Researcher: The target is a DUF4357 domain-containing protein from Succinivibrionaceae, with this sequence: MSRDDKVSFIVDSNGRKTHAVIPMDAYQEILNLQTILKSSFELDEKETYYFSVKGVNASGFPVGKRSTPSFMLNKGSMISPKCANSLRQQVVDIRNVLIENGTMSYDSKLNCYILNESYMTTSPSFAASLVAGNNRSGLDVWTTKDGYSLKDSGYGPHGKEEQF

The starting design is a 90-residue minibinder: MKKIFEQELPEYVARNKKGDWRFRIKLLIFENKDGSLIIALRVPVKVGDQEYIQIFLFKVPADEDPNLDLILNLQQLEVPIKFSMKRVNQ

A model of the two together, with the target as the first chain:
């Protein structure tokens, strides 16, 4: 099996890129996504959690294993218009991709980005960091209408470092 | 970051005990200022009435040609994705 993390492209006679080839390691990451997708097909509705910061409001719900959940960020969630310099690079990269592919759009009246489609994030901390534009602990900041955090609701790794 | 390539893959049908979903994975390539690339696979998902996306990122260093060879096993369908490209110096 290939260990290359490189992406290859096929170009036409004009030098235009027409095809990409993905390494087997990338394929294994896609297989991991398939496991998450199967869980999503069996999802029951979950209680909605909310996060508000600096004039942006977002909502979503945890998905999957309670000790290390993914987090669905709901369509319509507001995303900070700015990023702190300390924001993790993987959040910055996703933010830029979401902007460039139209998954979120700037709203000048609200001065924030609006998520045009629900987006499955890898963790509540990733989701919170995306929303806030700075690094956040997701287990503490996502709360129900009644004020219960994800941690209060029993999510997380029981005193271990939160998954990002 | 600048989008330099975009391609929708062929439409596929995924079926499970919750119903049918037709989807097209979109492959996008972005170039960073340092010449490195980010390749994104945008995967739409439907679960009951709920629709969402998942995005996978792959980074390519600036001095390497991309070489991506993938077989997607999404929703019980095997989807071969082959994409190779040589960078064109300008």
């Amino acid at each position: 099996m290939s260990r290359d993390d490189k992406v290859s492209f096929i170009v036409d006679s004009n030098g235009r890129k027409t095809h990409a080839v993905i390494p087997m390691d990338a394929y294994q990451e896609i297989l991991n996504l398939q496991t998450i997708l199967k869980s999503s097909f069996e999802l029951d509705e979950k209680e909605t959690y909310y996060f508000s910061v600096k004039g942006v409001n977002a909502s979503g719900f945890p998905v999957g294993k309670r000790s290390t959940p993914s987090f669905m960020l709901n369509k319509g969630s507001m995303i900070s218009p700015k990023c702190a310099n300390s924001l993790r690079q993987q959040v910055v990269d996703i933010r830029n991709v979401l902007i460039e592919n139209g998954t979120m759009s700037y709203d000048s009246k609200l001065n924030c980005y609006i998520l045009n489609e629900s987006y499955m994030t890898t963790s509540p901390s990733f989701a919170a960091s995306l929303v806030a534009g700075n690094n956040r602990s997701g287990l503490d900041v996502w709360t129900t209408k009644d004020g219960y955090s994800l941690k209060d609701s029993g999510y997380g790794p029981h005193g271990k470092e939160e998954q990002f | 970051m600048k989008k330099i390539f975009e391609q929708e893959l062929p439409e596929y049908v995924a079926r499970n005990k919750k119903g049918d979903w037709r989807f097209r994975i979109k492959l996008l390539i972005f170039e960073n200022k340092d010449g490195s690339l980010i390749i994104a696979l945008r995967v739409p998902v439907k679960v009951g009435d709920q629709e969402y996306i998942q995005i996978f990122l792959f980074k390519v260093p600036a001095d390497e040609d991309p070489n991506l060879d993938l077989i997607l096993n999404l929703q019980q369908l095997e989807v071969p994705i082959k994409f190779s490209m040589k960078r064109v110096n300008q």

Where does it sit?

Modeller: Binder I53 pairs its backbone with target S118 and M120. Nearby, binder I55 and L57 rest against a target helix at I94 and V97, binder F56 meets another at I30 and L33, and binder R42 forms a salt bridge with target E117. All these structures and binding effects, however plausible, are computed rather than measured.

Researcher: Binder D69 has no steady target contact. Does D69S strengthen or weaken the complex?

Modeller: It is predicted to do neither. The pose shifts, but serine also finds no steady partner, which probably explains the indifference. The starting design remains the current lead.

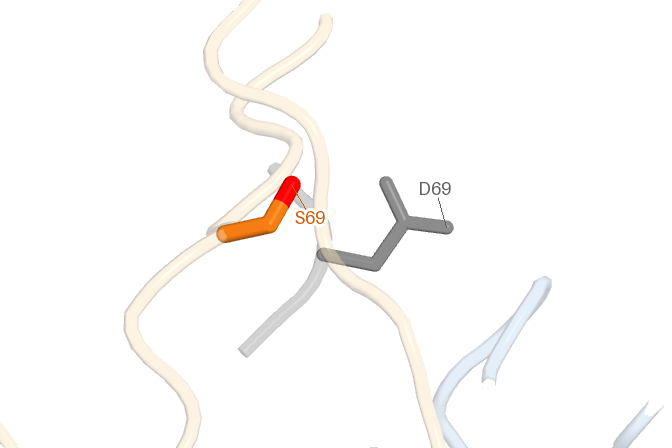
D69S has no target residue close enough to draw; close-ups show old side chains in gray, new ones in orange and target residues in blue. Only one of the repeated predictions is pictured each time, with dashes for its possible hydrogen bonds; the discussion ignores those that don't recur across predictions.

Researcher: Binder L68 also lacks a lasting contact. Comment on whether L68F favours or disfavours binding.

Modeller: It does neither in the predictions. The larger ring gains no consistent hold on the target, and the mutation is left behind.

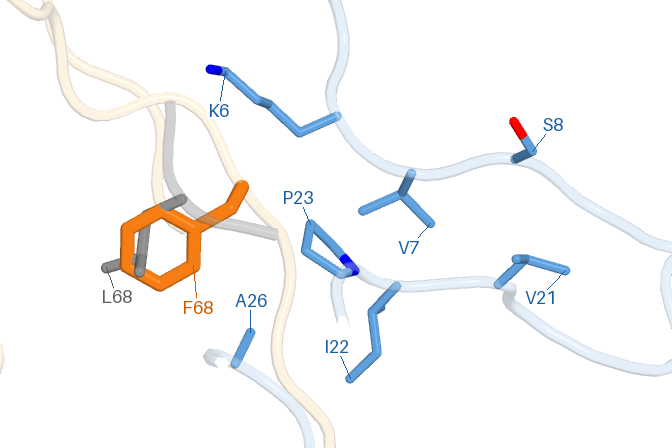
L68F near target V7, I22, P23 and A26.

Researcher: Binder Q50 only grazes target L43, F61 and M72. Does Q50K render the binder less effective?

Modeller: No, it is predicted to be more effective, and becomes the current lead. K50 forms a salt bridge with target E45, while binder M1 gains contact with target V97. The benefit may come from replacing a loosely engaged glutamine, or from the accompanying shift in pose.

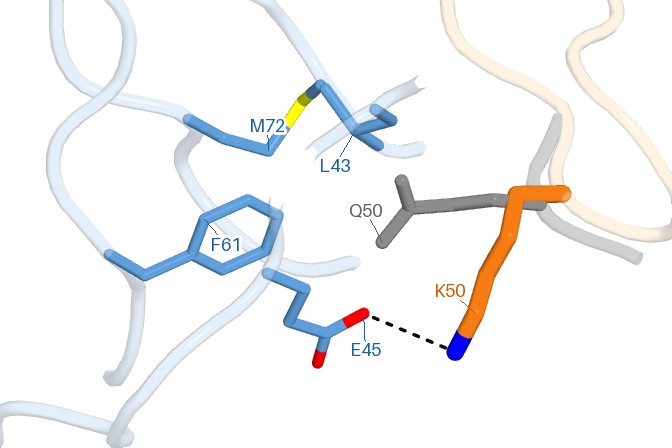
Q50K with target L43, E45, F61 and M72.

Researcher: Binder K18 brushes target E42, F30 lies against target V97 and E100, and I38 meets target D93. Is binding better after K18I, F30S and I38L, or not?

Modeller: Not. Predicted binding is worse. I18 touches target F41, S30 hydrogen-bonds to E100, and L38 stays on D93, but the salt bridge to target E45 disappears. Removing the aromatic ring from V97 could be costly, though the three effects cannot be separated.

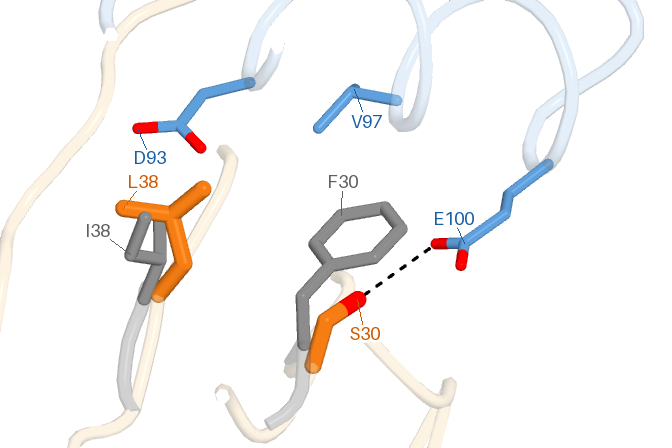
I38L and F30S with target D93, V97 and E100.

Researcher: Besides F30 on that helix, binder L57 covers target D93, I94 and V97, while binder L74 has no regular partner. In which direction do F30P, L57E and L74F push binding?

Modeller: Sharply downward in the predictions, with no reliable placement of the binder. Proline can disrupt a strand, and glutamate would put negative charge beside acidic D93 and two hydrophobic residues. Either is a plausible cause, but neither is isolated.

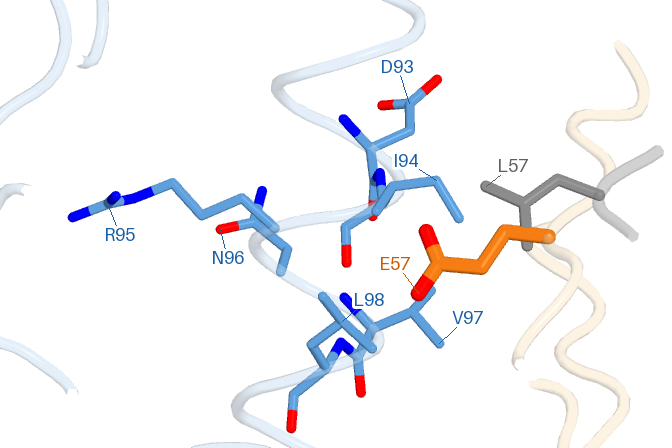
L57E overlaid on the earlier pose, near target D93, I94 and V97.

Researcher: Binder Y52 touches target M72, S118 and M120, and I55 touches target I94 and Y119. Do Y52I and I55Q, with L74Y at the unengaged position, strengthen or weaken the complex?

Modeller: They greatly weaken the modelled complex, leaving its arrangement uncertain. A polar glutamine may be poorly suited to the hydrophobic spot that I55 fills, although the other mutations could contribute.

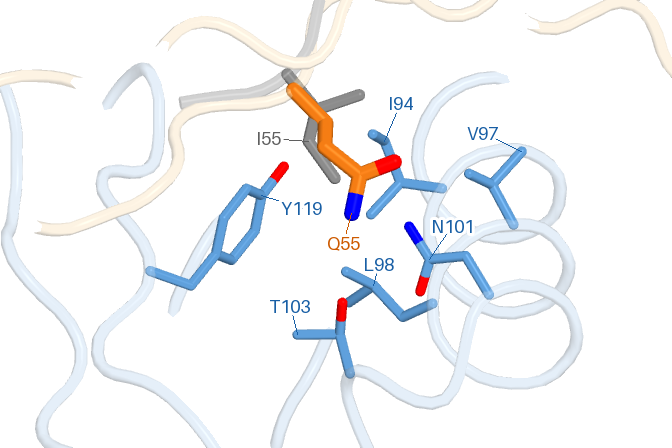
I55Q overlaid on the earlier pose, near target I94, V97 and Y119.

Researcher: Binder V47 rests on target L43. Comment on whether V47W favours or disfavours binding.

Modeller: It disfavours predicted binding. Tryptophan reaches target F41 as well as L43, but the binder shifts, gaining some contacts while its M1 leaves target V97 and its I53 leaves target T103. The bulky ring may fit only at the expense of packing elsewhere.

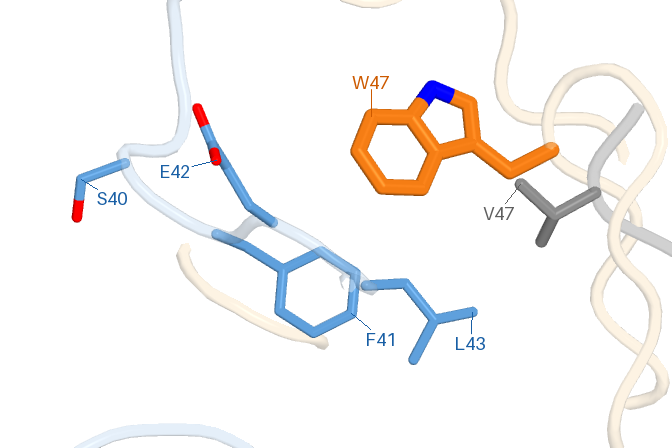
V47W with target S40, F41, E42 and L43.

Researcher: Binder R42 pairs with target E117, V47 again sits on target L43, and Q76 has no stable contact. Do R42F, V47I and Q76E render the binder less effective?

Modeller: Yes, far less effective by prediction, and no trustworthy pose emerges. Phenylalanine cannot keep the salt bridge to E117, which is a reasonable suspect, though this mutant cannot establish the cause.

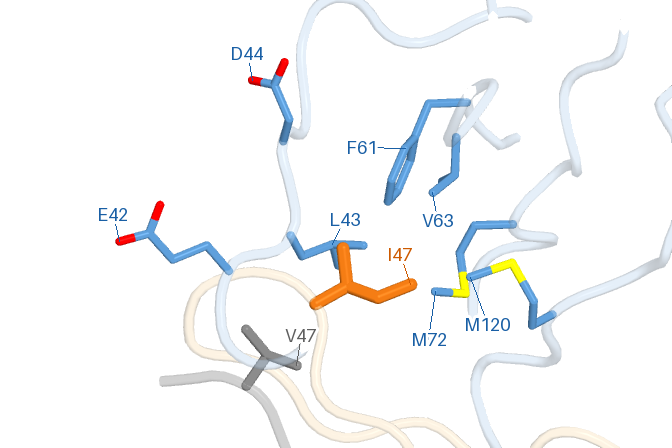
V47I overlaid on the earlier pose, near target L43, F61 and M120.

Researcher: Binder N16 lies against target F41. Is binding better after N16M, or not?

Modeller: Not better; the prediction is essentially unchanged. Methionine also lies against F41, apparently an even exchange despite some rearranged contacts elsewhere. The Q50K mutant is still the current lead.

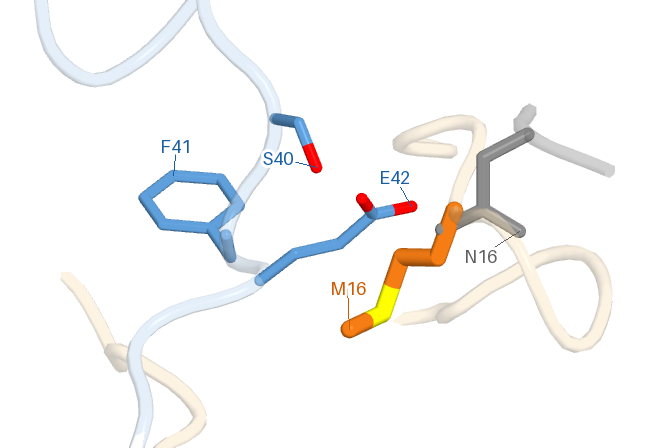
N16M with target S40, F41 and E42.

Researcher: Binder A14 skims that same F41, which N16 contacts, while R15 has no steady partner. In which direction do A14Y, R15I and N16Y push binding?

Modeller: Downward, as computed. Y14 grazes target T35, I15 meets target I36, and Y16 touches and hydrogen-bonds to target S39. This strand trades F41 for other partners, perhaps a poorer fit, but no single mutation can be blamed.

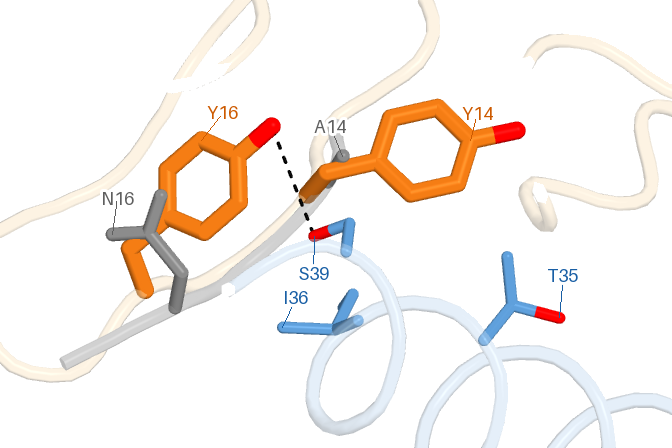
N16Y and A14Y with target T35, I36 and S39.

Researcher: Binder K50 has its salt bridge to target E45. Does K50T strengthen or weaken the complex?

Modeller: Neither, according to the predictions, so lysine stays. Threonine settles against target L43, and binder R42 gains contacts with target N101 and T103. The salt bridge therefore seems replaceable when other contacts form.

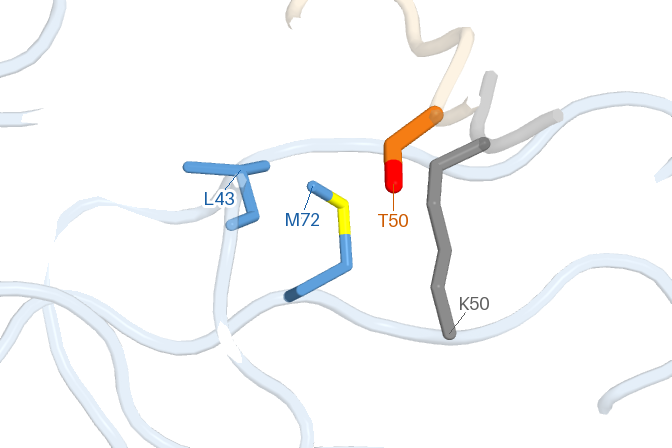
K50T with target L43 and M72.

Researcher: Binder Y52 spreads over target M72, S118 and M120. Comment on whether Y52G favours or disfavours binding.

Modeller: It favours predicted binding and joins Q50K in the current lead. Glycine scarcely reaches S118, but the pose adjusts, and binder V47 and K50 both meet target F61. Removing the ring may let these neighbours settle more closely, so a side chain that makes contacts is not necessarily helping.

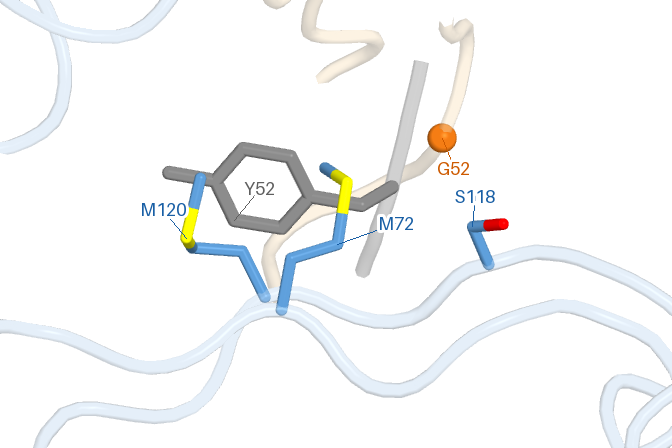
Y52G with target M72, S118 and M120.

Researcher: Binder V47 now touches target S40 and F61, with a backbone hydrogen bond to S40. Binder K50 also touches F61, and N67 has no lasting contact. Do V47I, K50E and N67P render the binder less effective?

Modeller: No; it is expected to be about equally effective, and the current lead stands. I47 contacts target F41, L43, V63 and M120, while P67 stays unengaged. E50 keeps F61 and forms a salt bridge with target K46. With E45 and K46 adjacent, the target can apparently accommodate either charge.

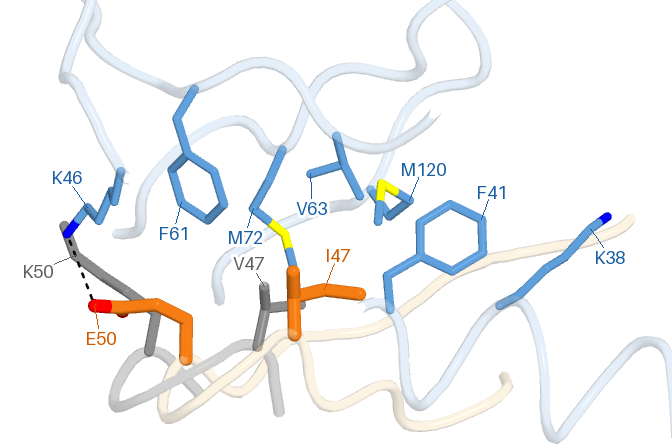
V47I and K50E with target F41, K46, F61, V63 and M120.

Researcher: In the current lead, binder F56 meets target L33, L74 meets target L37, and V47 holds target S40 and F61. Is binding better after V47A, F56N and L74V, or not?

Modeller: Not. It is predicted to be far worse, with no dependable pose. All three mutations remove hydrophobic bulk from contacting positions, and asparagine adds polarity beside L33. Lost packing is a likely explanation, though each mutation's share is unknown.

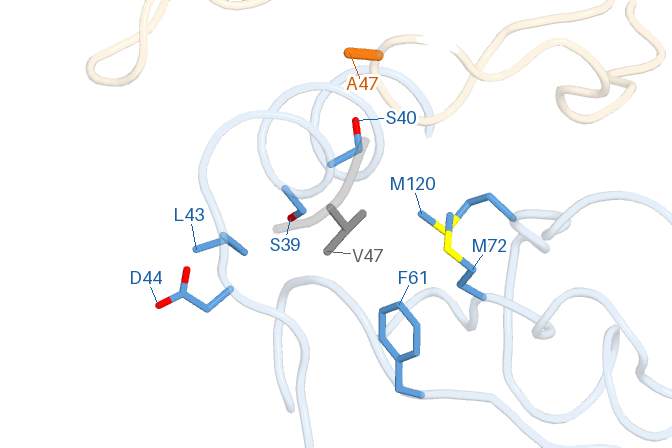
V47A overlaid on the earlier pose, near target S40, L43 and F61.

Researcher: Binder K2 just reaches target E100, K50 rests on target F61, and L57 covers target D93, I94 and V97. In which direction do K2I, K50E and L57I push binding?

Modeller: Nowhere; predicted binding stays about level, so these are not kept. I2 has no steady contact, and E50 again pairs with target K46 while touching F61. I57 loses V97 but retains D93 and I94, suggesting that a similar hydrophobic side chain suffices.

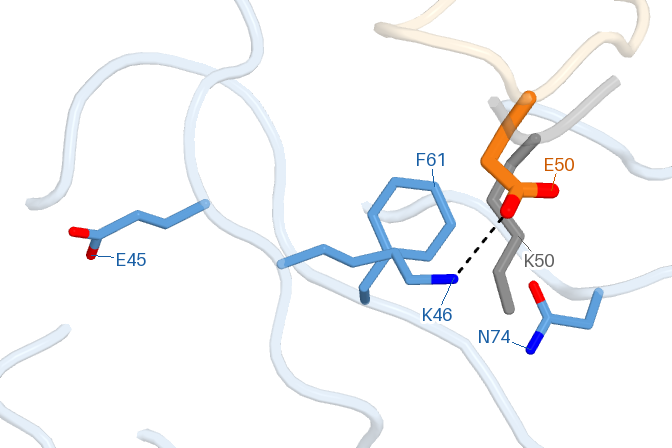
K50E with target E45, K46, F61 and N74.

Researcher: Binder L28, F58 and Q76 have no consistent target contacts in the current lead. Do L28Q, F58Q and Q76G strengthen or weaken the complex?

Modeller: They strengthen the predicted complex and are carried forward. Q28 hydrogen-bonds to target N101, Q58 remains unengaged, and G76 brushes target K65. As the pose shifts, binder K3 gains a backbone hydrogen bond to target E100, and binder Q7 and L9 meet target I22 and Y27, respectively. This broader engagement may explain the gain, but no mutation can be credited alone.

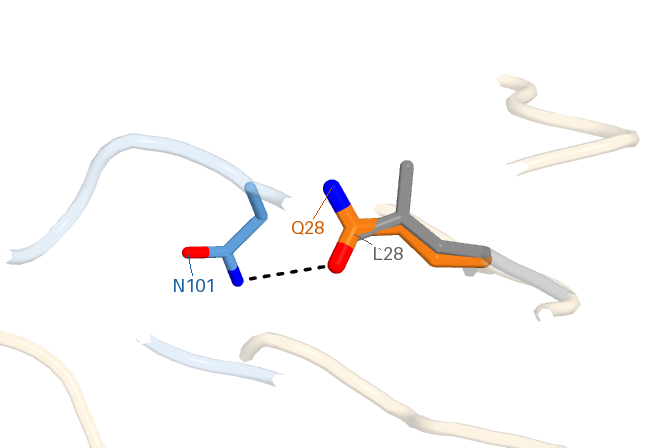
L28Q with target N101.

Researcher: Which design ranks best overall?

Modeller: The one carrying L28Q, Q50K, Y52G, F58Q and Q76G. It has a confidently modelled interface and is predicted to bind far better than the start: MKKIFEQELPEYVARNKKGDWRFRIKLQIFENKDGSLIIALRVPVKVGDKEGIQIFLQKVPADEDPNLDLILNLQGLEVPIKFSMKRVNQ

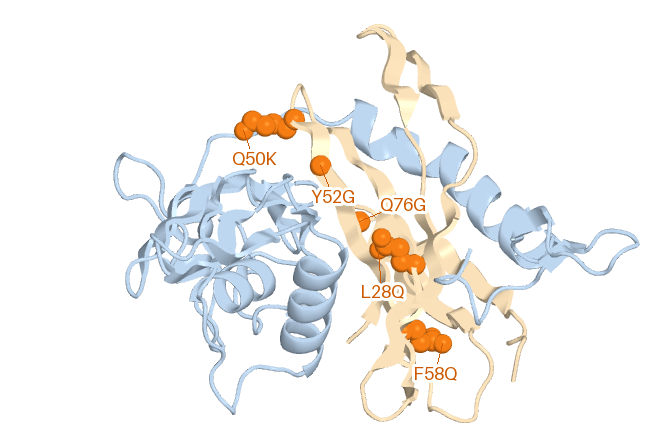
The final complex, with the target pale blue, the binder pale orange and side chains that differ from the start as orange spheres.

Researcher: What does this target want from a binder?

Modeller: The predictions favour a strand whose backbone pairs through binder I53 with target S118 and M120, supported by hydrophobic side chains at binder positions 30, 55 and 57 against the target helix bearing I94 and V97. They also favour keeping binder R42 opposite target E117, although the evidence for these side chains comes from combined mutations.

Near target F61 and M72, they favour room and moderate size: glycine at binder position 52, and valine or isoleucine at 47. At binder position 50, lysine beats glutamine, while threonine, or glutamate alongside other mutations, does about as well as lysine. Glutamine at binder position 28 offers target N101 a hydrogen bond and is favoured together with F58Q and Q76G.

The predictions argue against tryptophan at binder position 47. More tentatively, they argue against polar replacements at 30, 55 or 57, proline at 30, rebuilding 14 to 16 with bulky hydrophobic residues, and shrinking 47, 56 and 74 together.